The starting design is an 83-residue minibinder that lays one of its strands along a strand of its target, phosphoglycerate mutase from Alphaproteobacteria, with a helix resting on the neighboring surface.

Target sequence: MKHLLLFRHAKSSWVNMDLLDFDRPLNERGMQAAQNMANYLSQHLPLPDVILCSTAHRTRQTLSALLQVYAHPVDIALRRCLYHASEAVLIDEIAKVGTPDVLMLIGHNPGLEVCAHLLCGTGDEKLRADLASKFPTAACVHLTFDISDWAEVKQTKGTLADFIKPRALDVD

Starting binder sequence: MKKLGVIIANKNSPSLADALNYAMEKELEGYIFPVAVNGKLYSVAIFPLEEGDINIGTPISEEDRKEAYKIAKKRFEKLEKKR

Modelled complex:
């Protein structure tokens, strides 16, 4: 059983119009959502063996929130090709990871959302309808696959095990 | 051609956050690996650099630093061959 966690970066700032998109940071709400999601993921979902992360400012900040709470050993690859990557590029990068059991990818829409839709084969009807509606910032899709090597992801579909949104974590 | 910048942190150090911030400012691709040396676990961030070396310091003996660098360099080179 392999686990894929598709984690969309948290909400970014649009205040500074002189920044290139690559350089846009998270806004204050985005930082808080990233922290809330990091706490939840570390306690309730499988812990990643490998994290693939886009090199953009907002994805690195989202990763930083995870690393403040993840205490386990994790391999991290910061890859420029994940910046606004298409779903085809995302799937190719997933397929190259090899045999780690738990893989997280931190990236961007629309490619991340399309990737999740293409890889989702089965799952709870409410979760699937929710994912089909939208994949918001700081949300995480949890897919499981009955595979032994990530190269097999190209020939199969996963089960949607969970879909965590930062708004669902607000206790207020 | 390119030199390797290496940042060594332990899990109890802000040095890993500093490594991510540095990589962000310089738009670097790279890797962060857990490396075990003499029963201690370090996080080693390794990046190709145009110039210079970087050491953003967790207190670490020079012997452990050399061993951590050696391990991380081997993993970096192996991963870069797959690209």
């Amino acid at each position: 059983m392999k686990h894929l966690l598709l984690f969309r970066h948290a909400k970014s700032s649009w205040v500074n119009m002189d920044l290139l998109d690559f350089d846009r940071p998270l806004n204050e709400r985005g930082m808080q959502a990233a922290q809330n999601m990091a706490n939840y993921l570390s306690q309730h979902l499988p812990l990643p063996d490998v994290i693939l992360c886009s090199t953009a400012h907002r994805t690195r900040q989202t990763l930083s929130a995870l690393l403040q709470v993840y205490a386990h050993p994790v391999d991290i690859a910061l890859r420029r090709c994940l910046y606004h990557a298409s779903e085809a590029v995302l799937i190719d990068e997933i397929a190259k990871v090899g045999t780690p059991d738990v893989l997280m990818l931190i990236g961007h829409n629309p490619g991340l959302e399309v990737c999740a839709h293409l890889l989702c084969g089965t799952g709870d009807e409410k979760l699937r309808a929710d994912l089909a509606s939208k994949f918001p910032t700081a949300a995480c899709v949890h897919l499981t696959f009955d595979i032994s090597d990530w190269a097999e992801v190209k020939q199969t579909k996963g089960t949607l095990a969970d879909f965590i949104k930062p708004r669902a974590l607000d206790v207020d | 051609m390119k030199k390797l910048g290496v940042i060594i942190a332990n899990k109890n150090s802000p040095s890993l956050a500093d490594a991510l911030n540095y990589a962000m400012e310089k738009e670097l691709e790279g890797y962060i690996f857990p490396v075990a040396v003499n029963g201690k676990l370090y996080s080693v961030a390794i990046f190709p650099l145009e110039e210079g070396d970087i050491n953003i310091g967790t207190p670490i003996s020079e012997e452990d630093r050399k061993e951590a660098y050696k391990i991380a360099k081997k993993r970096f080179e192996k991963l870069e061959k797959k690209r």

In the binder's second strand, Gly30 and Ile32 form backbone hydrogen bonds with target Leu78 and Ile76. From its first helix, Leu16, Leu20 and Met24 meet a target helix bearing Arg60, Leu63 and Leu67. Salt bridges join binder Glu27, Glu29 and Arg75 to target Arg80, Arg79 and Asp75, respectively. All structures and effects described here are computed predictions, unconfirmed by experiment. Each mutant is compared with its parent, the best design up to that point.

What does L20Y, in the binder's first helix, do? It is computed to be unfavorable, and the parent stays. Leu20 nestles among target Leu63, Ser64, Leu67 and Leu78, whereas the tyrosine mutant cannot be placed reliably. A bulky ring with a polar tip may fit poorly in this mostly aliphatic patch.

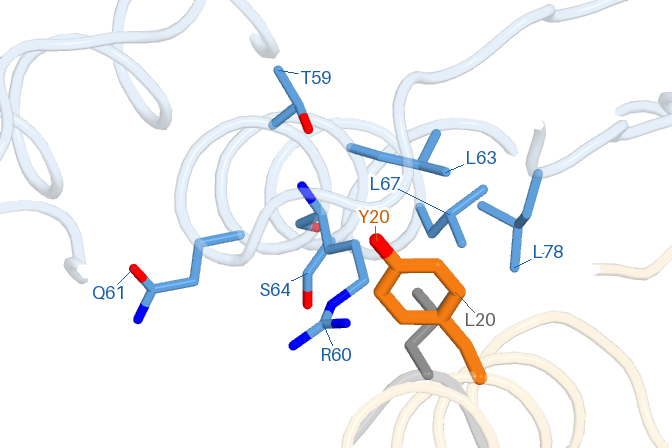
L20Y is shown near target Arg60, Leu63, Ser64, Leu67 and Leu78, with the old side chain gray, the new one orange and target residues blue. Dashes in these pictures mark polar contacts in a single prediction; the description keeps to bonds found in a majority of the models.

How does R83W, at the binder's C-terminus, fare? The modelled interface is about as good as before, so Arg83 stays. Tryptophan removes a positive charge beside target Arg79 and also reaches target Leu52, Glu93, Lys96 and Val97. Binder Lys82 picks up target Val97, but binder Pro34 loses target Val74 and Asp75, so gains and losses may cancel.

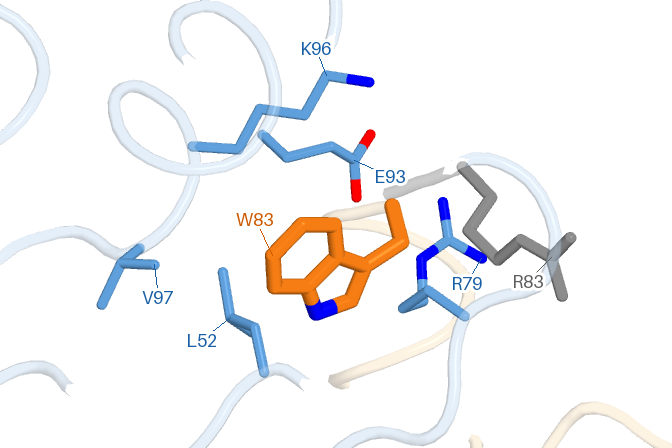
R83W is shown with target Leu52, Arg79, Glu93, Lys96 and Val97.

What follows from E27K, a charge reversal in the loop after the first helix? The computed effect is neutral, and the replacement is dropped. Glu27 pairs with target Arg80 but lies near the similarly charged target Asp23. Lysine pairs with Asp23 instead, and both side chains touch target Phe22. One salt bridge seems simply to be traded for another.

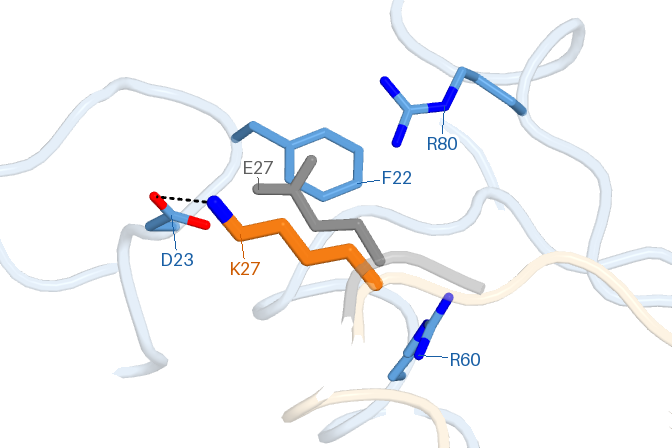
E27K is shown with target Phe22, Asp23, Arg60 and Arg80.

What happens with P34V, in the second strand? The modelled interface improves greatly, and this mutant becomes the parent. Valine still lies against target Pro73 and Val74, and it adds a backbone hydrogen bond to Val74. Proline has no amide hydrogen to donate, so replacing it probably lets the strand pairing extend. Elsewhere, binder Lys11 gains hydrogen bonds to the backbone of target Leu67 and Tyr70, and binder Leu41 meets target Ala71, while binder Leu20 leaves target Leu63.

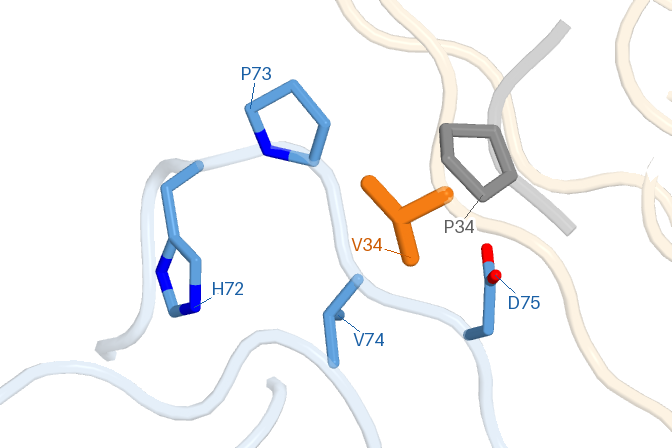
P34V is shown with target His72, Pro73, Val74 and Asp75.

How does the design respond to K11L, in the loop after the first strand? The replacement is computed to be strongly unfavorable and is discarded. Lysine donates hydrogen bonds to the backbone of target Leu67 and Tyr70, which a leucine side chain cannot do. The mutant has no dependable docking arrangement, suggesting that these bonds help fix the binder's position.

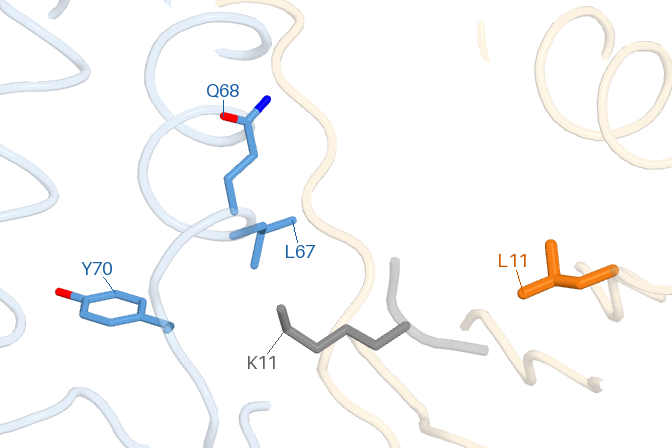
K11L is shown with the mutant laid onto the parent's pose, beside target Leu67, Gln68 and Tyr70.

What is the joint effect of L20I/N21D/L28E/E29D, running from the first helix through the loop into the second strand? The modelled interface improves, and all four are carried forward. Asp21 forms a salt bridge with target Arg60, where Asn21 has no consistent partner. Ile20 only grazes target Leu78, with Leu20 already disengaged in the parent, and position 28 brushes target Thr55 either way. Glu29 lies against target Arg79 and Arg80, while Asp29 keeps Arg79 and hydrogen bonds to the Arg80 backbone. Extra negative charge plausibly suits this arginine-rich surface, but no single replacement can be credited.

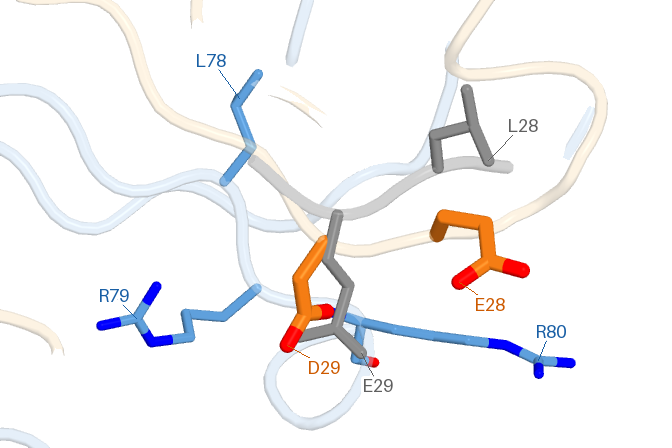
E29D and L28E are shown with target Leu78, Arg79 and Arg80.

What does L79M, in the binder's second helix, bring? It is computed to make little difference, and leucine is retained. Leucine skims target Asp75 and Arg79, and methionine adds equally faint contacts with target Val50 and Ala77, apparently too peripheral to matter.

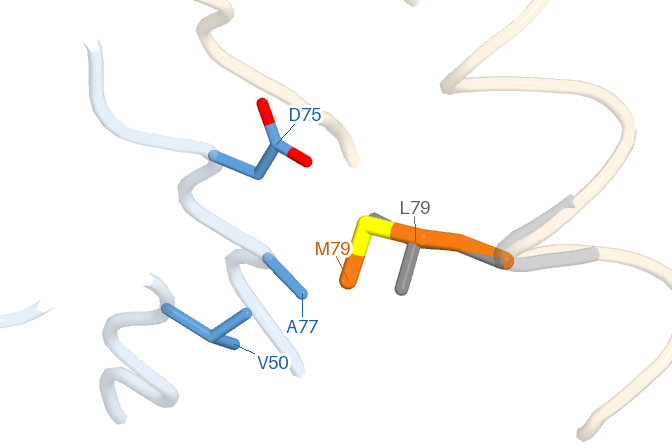
L79M is shown with target Val50, Asp75 and Ala77.

And what of D29Q, at the start of the second strand? The modelled interface deteriorates sharply, so Asp29 stays. Aspartate holds target Arg79 and the backbone of target Arg80, but glutamine finds no lasting contact and the binder shifts. Since the similarly long glutamate engages both arginines in earlier designs, lost charge is a likelier cause than added length.

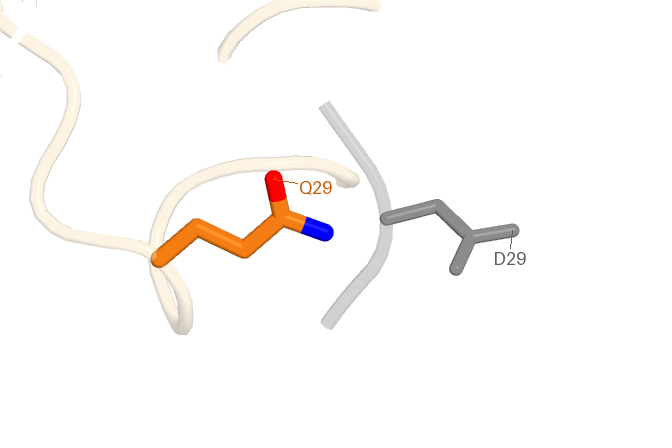
D29Q is shown with the parent laid onto the new pose and no target residue close enough to draw.

How does N12G/E27D/G30P/S43T, spread over two loops and two strands, turn out? The combination is computed to be unfavorable and is set aside. Gly12 gives up light contacts with target Leu67 and Gln68, Asp27 loses target Phe22, and position 43 has no regular partner before or after. Pro30 keeps a backbone hydrogen bond to target Leu78 and presses against that residue, while binder Leu16 gains target Leu67. The loss cannot be assigned to any one replacement.

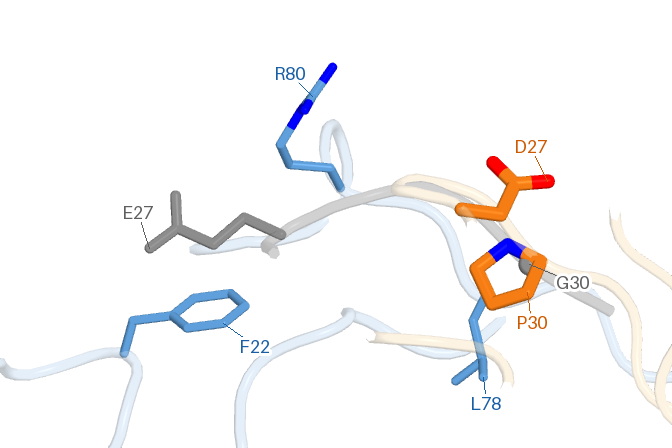
G30P and E27D are shown with target Phe22, Leu78 and Arg80.

What comes of L79F, which puts an aromatic ring in the second helix? The modelled interface holds roughly level, and the parent is kept. Phenylalanine settles against target Val50, Asp75 and Ala77, where leucine makes only glancing contact. Together with the methionine result, this suggests that fuller packing here earns little.

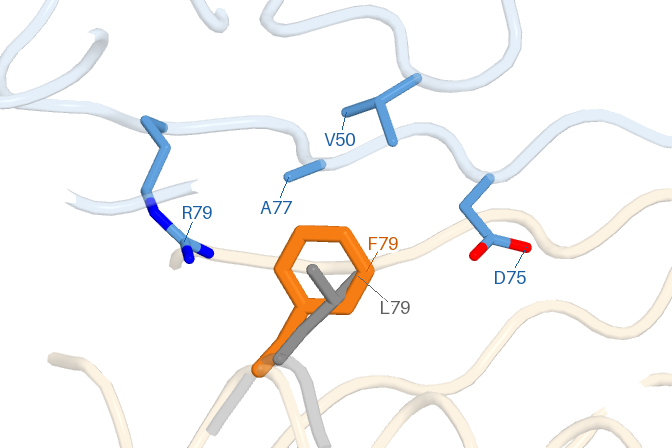
L79F is shown with target Val50, Asp75, Ala77 and Arg79.

What is the effect of E27A, in the loop before the second strand? It is computed to be favorable, and the mutant becomes the parent. Alanine gives up glutamate's contact with target Phe22 without making a new one, and binder Arg75 loses some packing against target Asp75. The contacts do not explain the gain.

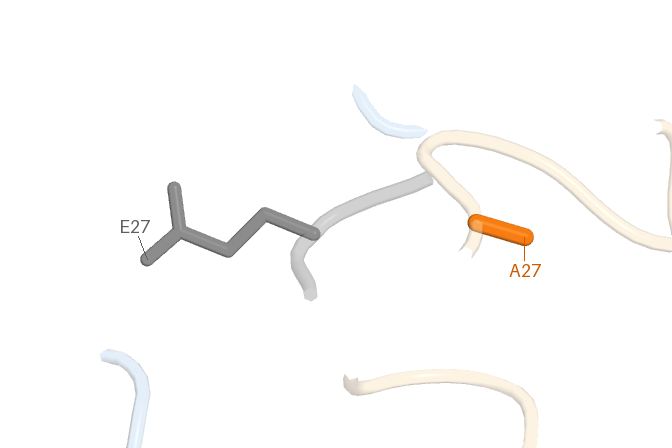
E27A is shown with the earlier binder laid onto the new pose and no target residue near enough to draw.

How does G30A, adding a methyl group in the second strand, compare? The modelled interface deteriorates, and glycine stays. Alanine preserves the backbone hydrogen bond with target Leu78 and adds side-chain contact with it, so no lost contact accounts for the result. Perhaps the strands pair best with no side chain here, or with a backbone shape that glycine adopts more easily.

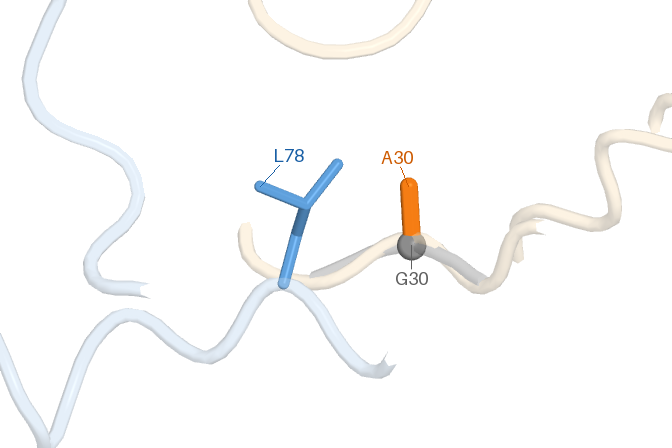
G30A is shown with target Leu78.

What results from M24W/G30F/I32Y/L41N, across the first helix and the second and third strands? This set is computed to be highly unfavorable and is not kept. Trp24 adds target Phe22 and Arg80 to methionine's partners, Thr55 and Arg60. Phe30 leans on target Leu78 while Tyr32 loses it, though both keep their backbone bonds. Asn41 retains only a trace of leucine's contact with target Ala71, His72 and Pro73. The binder shifts, bringing its Leu16 onto target Leu67 and its Ile20 onto target Arg60. Crowding by the rings and lost hydrophobic contact may both contribute, but their effects cannot be separated.

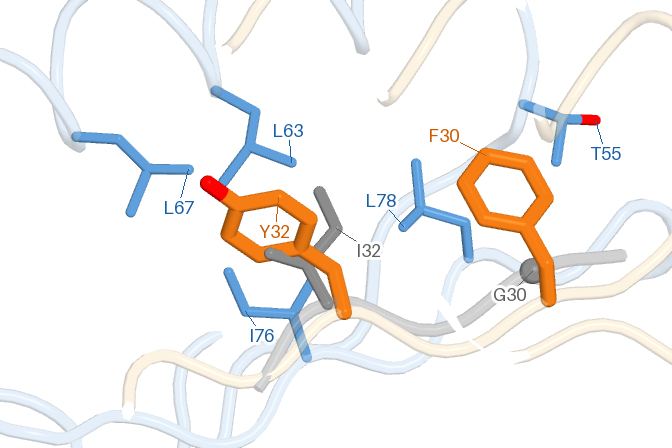
I32Y and G30F are shown with target Thr55, Leu63, Leu67, Ile76 and Leu78.

Where does F33Y, in the second strand, leave the design? The computed outcome is essentially unchanged, so Phe33 remains. Either ring rests against target Asp75, and binder Tyr31 gains contact with target Arg79. The added hydroxyl appears to find no useful partner.

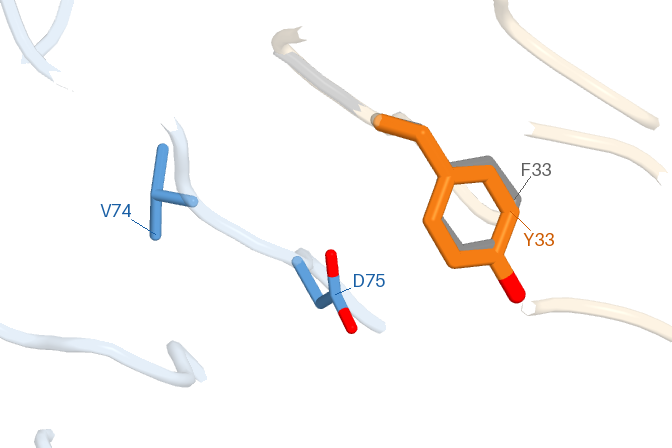
F33Y is shown with target Val74 and Asp75.

What does V6T, in the first strand, do? The modelled interface deteriorates severely, and valine is kept. Val6 has no persistent contact with the target, yet the mutant cannot be docked with any certainty. A polar hydroxyl may disturb the binder's own hydrophobic core, although the interface contacts cannot establish this.

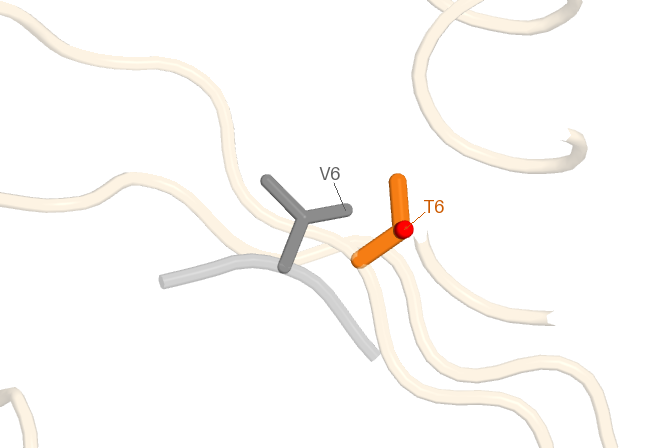
V6T is shown with no target residue close enough to draw.

The best design overall carries L20I/N21D/E27A/L28E/E29D/P34V. Its interface is predicted with confidence and is computed to be far more favorable than that of the starting design.

Final binder sequence: MKKLGVIIANKNSPSLADAIDYAMEKAEDGYIFVVAVNGKLYSVAIFPLEEGDINIGTPISEEDRKEAYKIAKKRFEKLEKKR

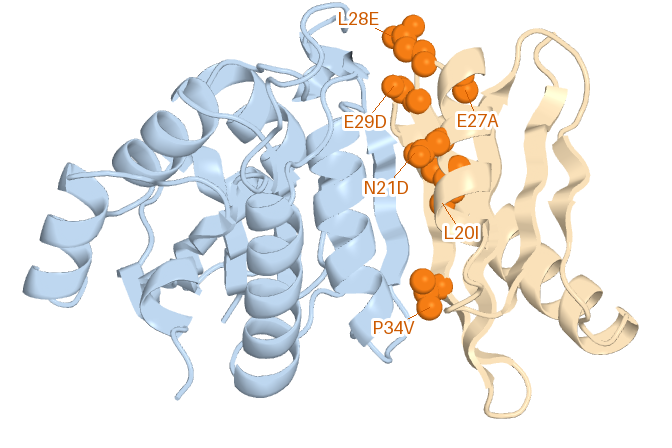
The whole final complex is shown with the target pale blue, the binder pale orange and the side chains that differ from the start as orange spheres.

Against this target, the predictions favor a binder strand paired backbone to backbone with target Val74, Ile76 and Leu78. Binder positions 34, 32 and 30 carry that pairing, with valine preferred to proline at 34, an aliphatic isoleucine at 32 and glycine at 30. Hydrophobic support comes from binder Leu41 on the target loop from Ala71 to Pro73, binder Phe47 on target Leu78, and binder Met24 on target Thr55 and Arg60.

Around the strand, the predictions favor a hydrogen-bonding lysine at binder position 11 and an acidic residue at 29, facing target Arg79 and Arg80. Binder Asp21 complements target Arg60, though its benefit is seen only as part of a group, and binder Arg75 pairs with target Asp75. Alanine is preferred to glutamate at binder position 27, while the alternatives tried at 33, 79 and 83 offer no clear computed gain.

The changes to avoid in the binder are a side chain at 30, tyrosine at 20, leucine at 11, neutral glutamine at 29 and polar threonine at 6. Extra contact alone is a poor guide, since several mutants touch more of the target without improving the modelled interface.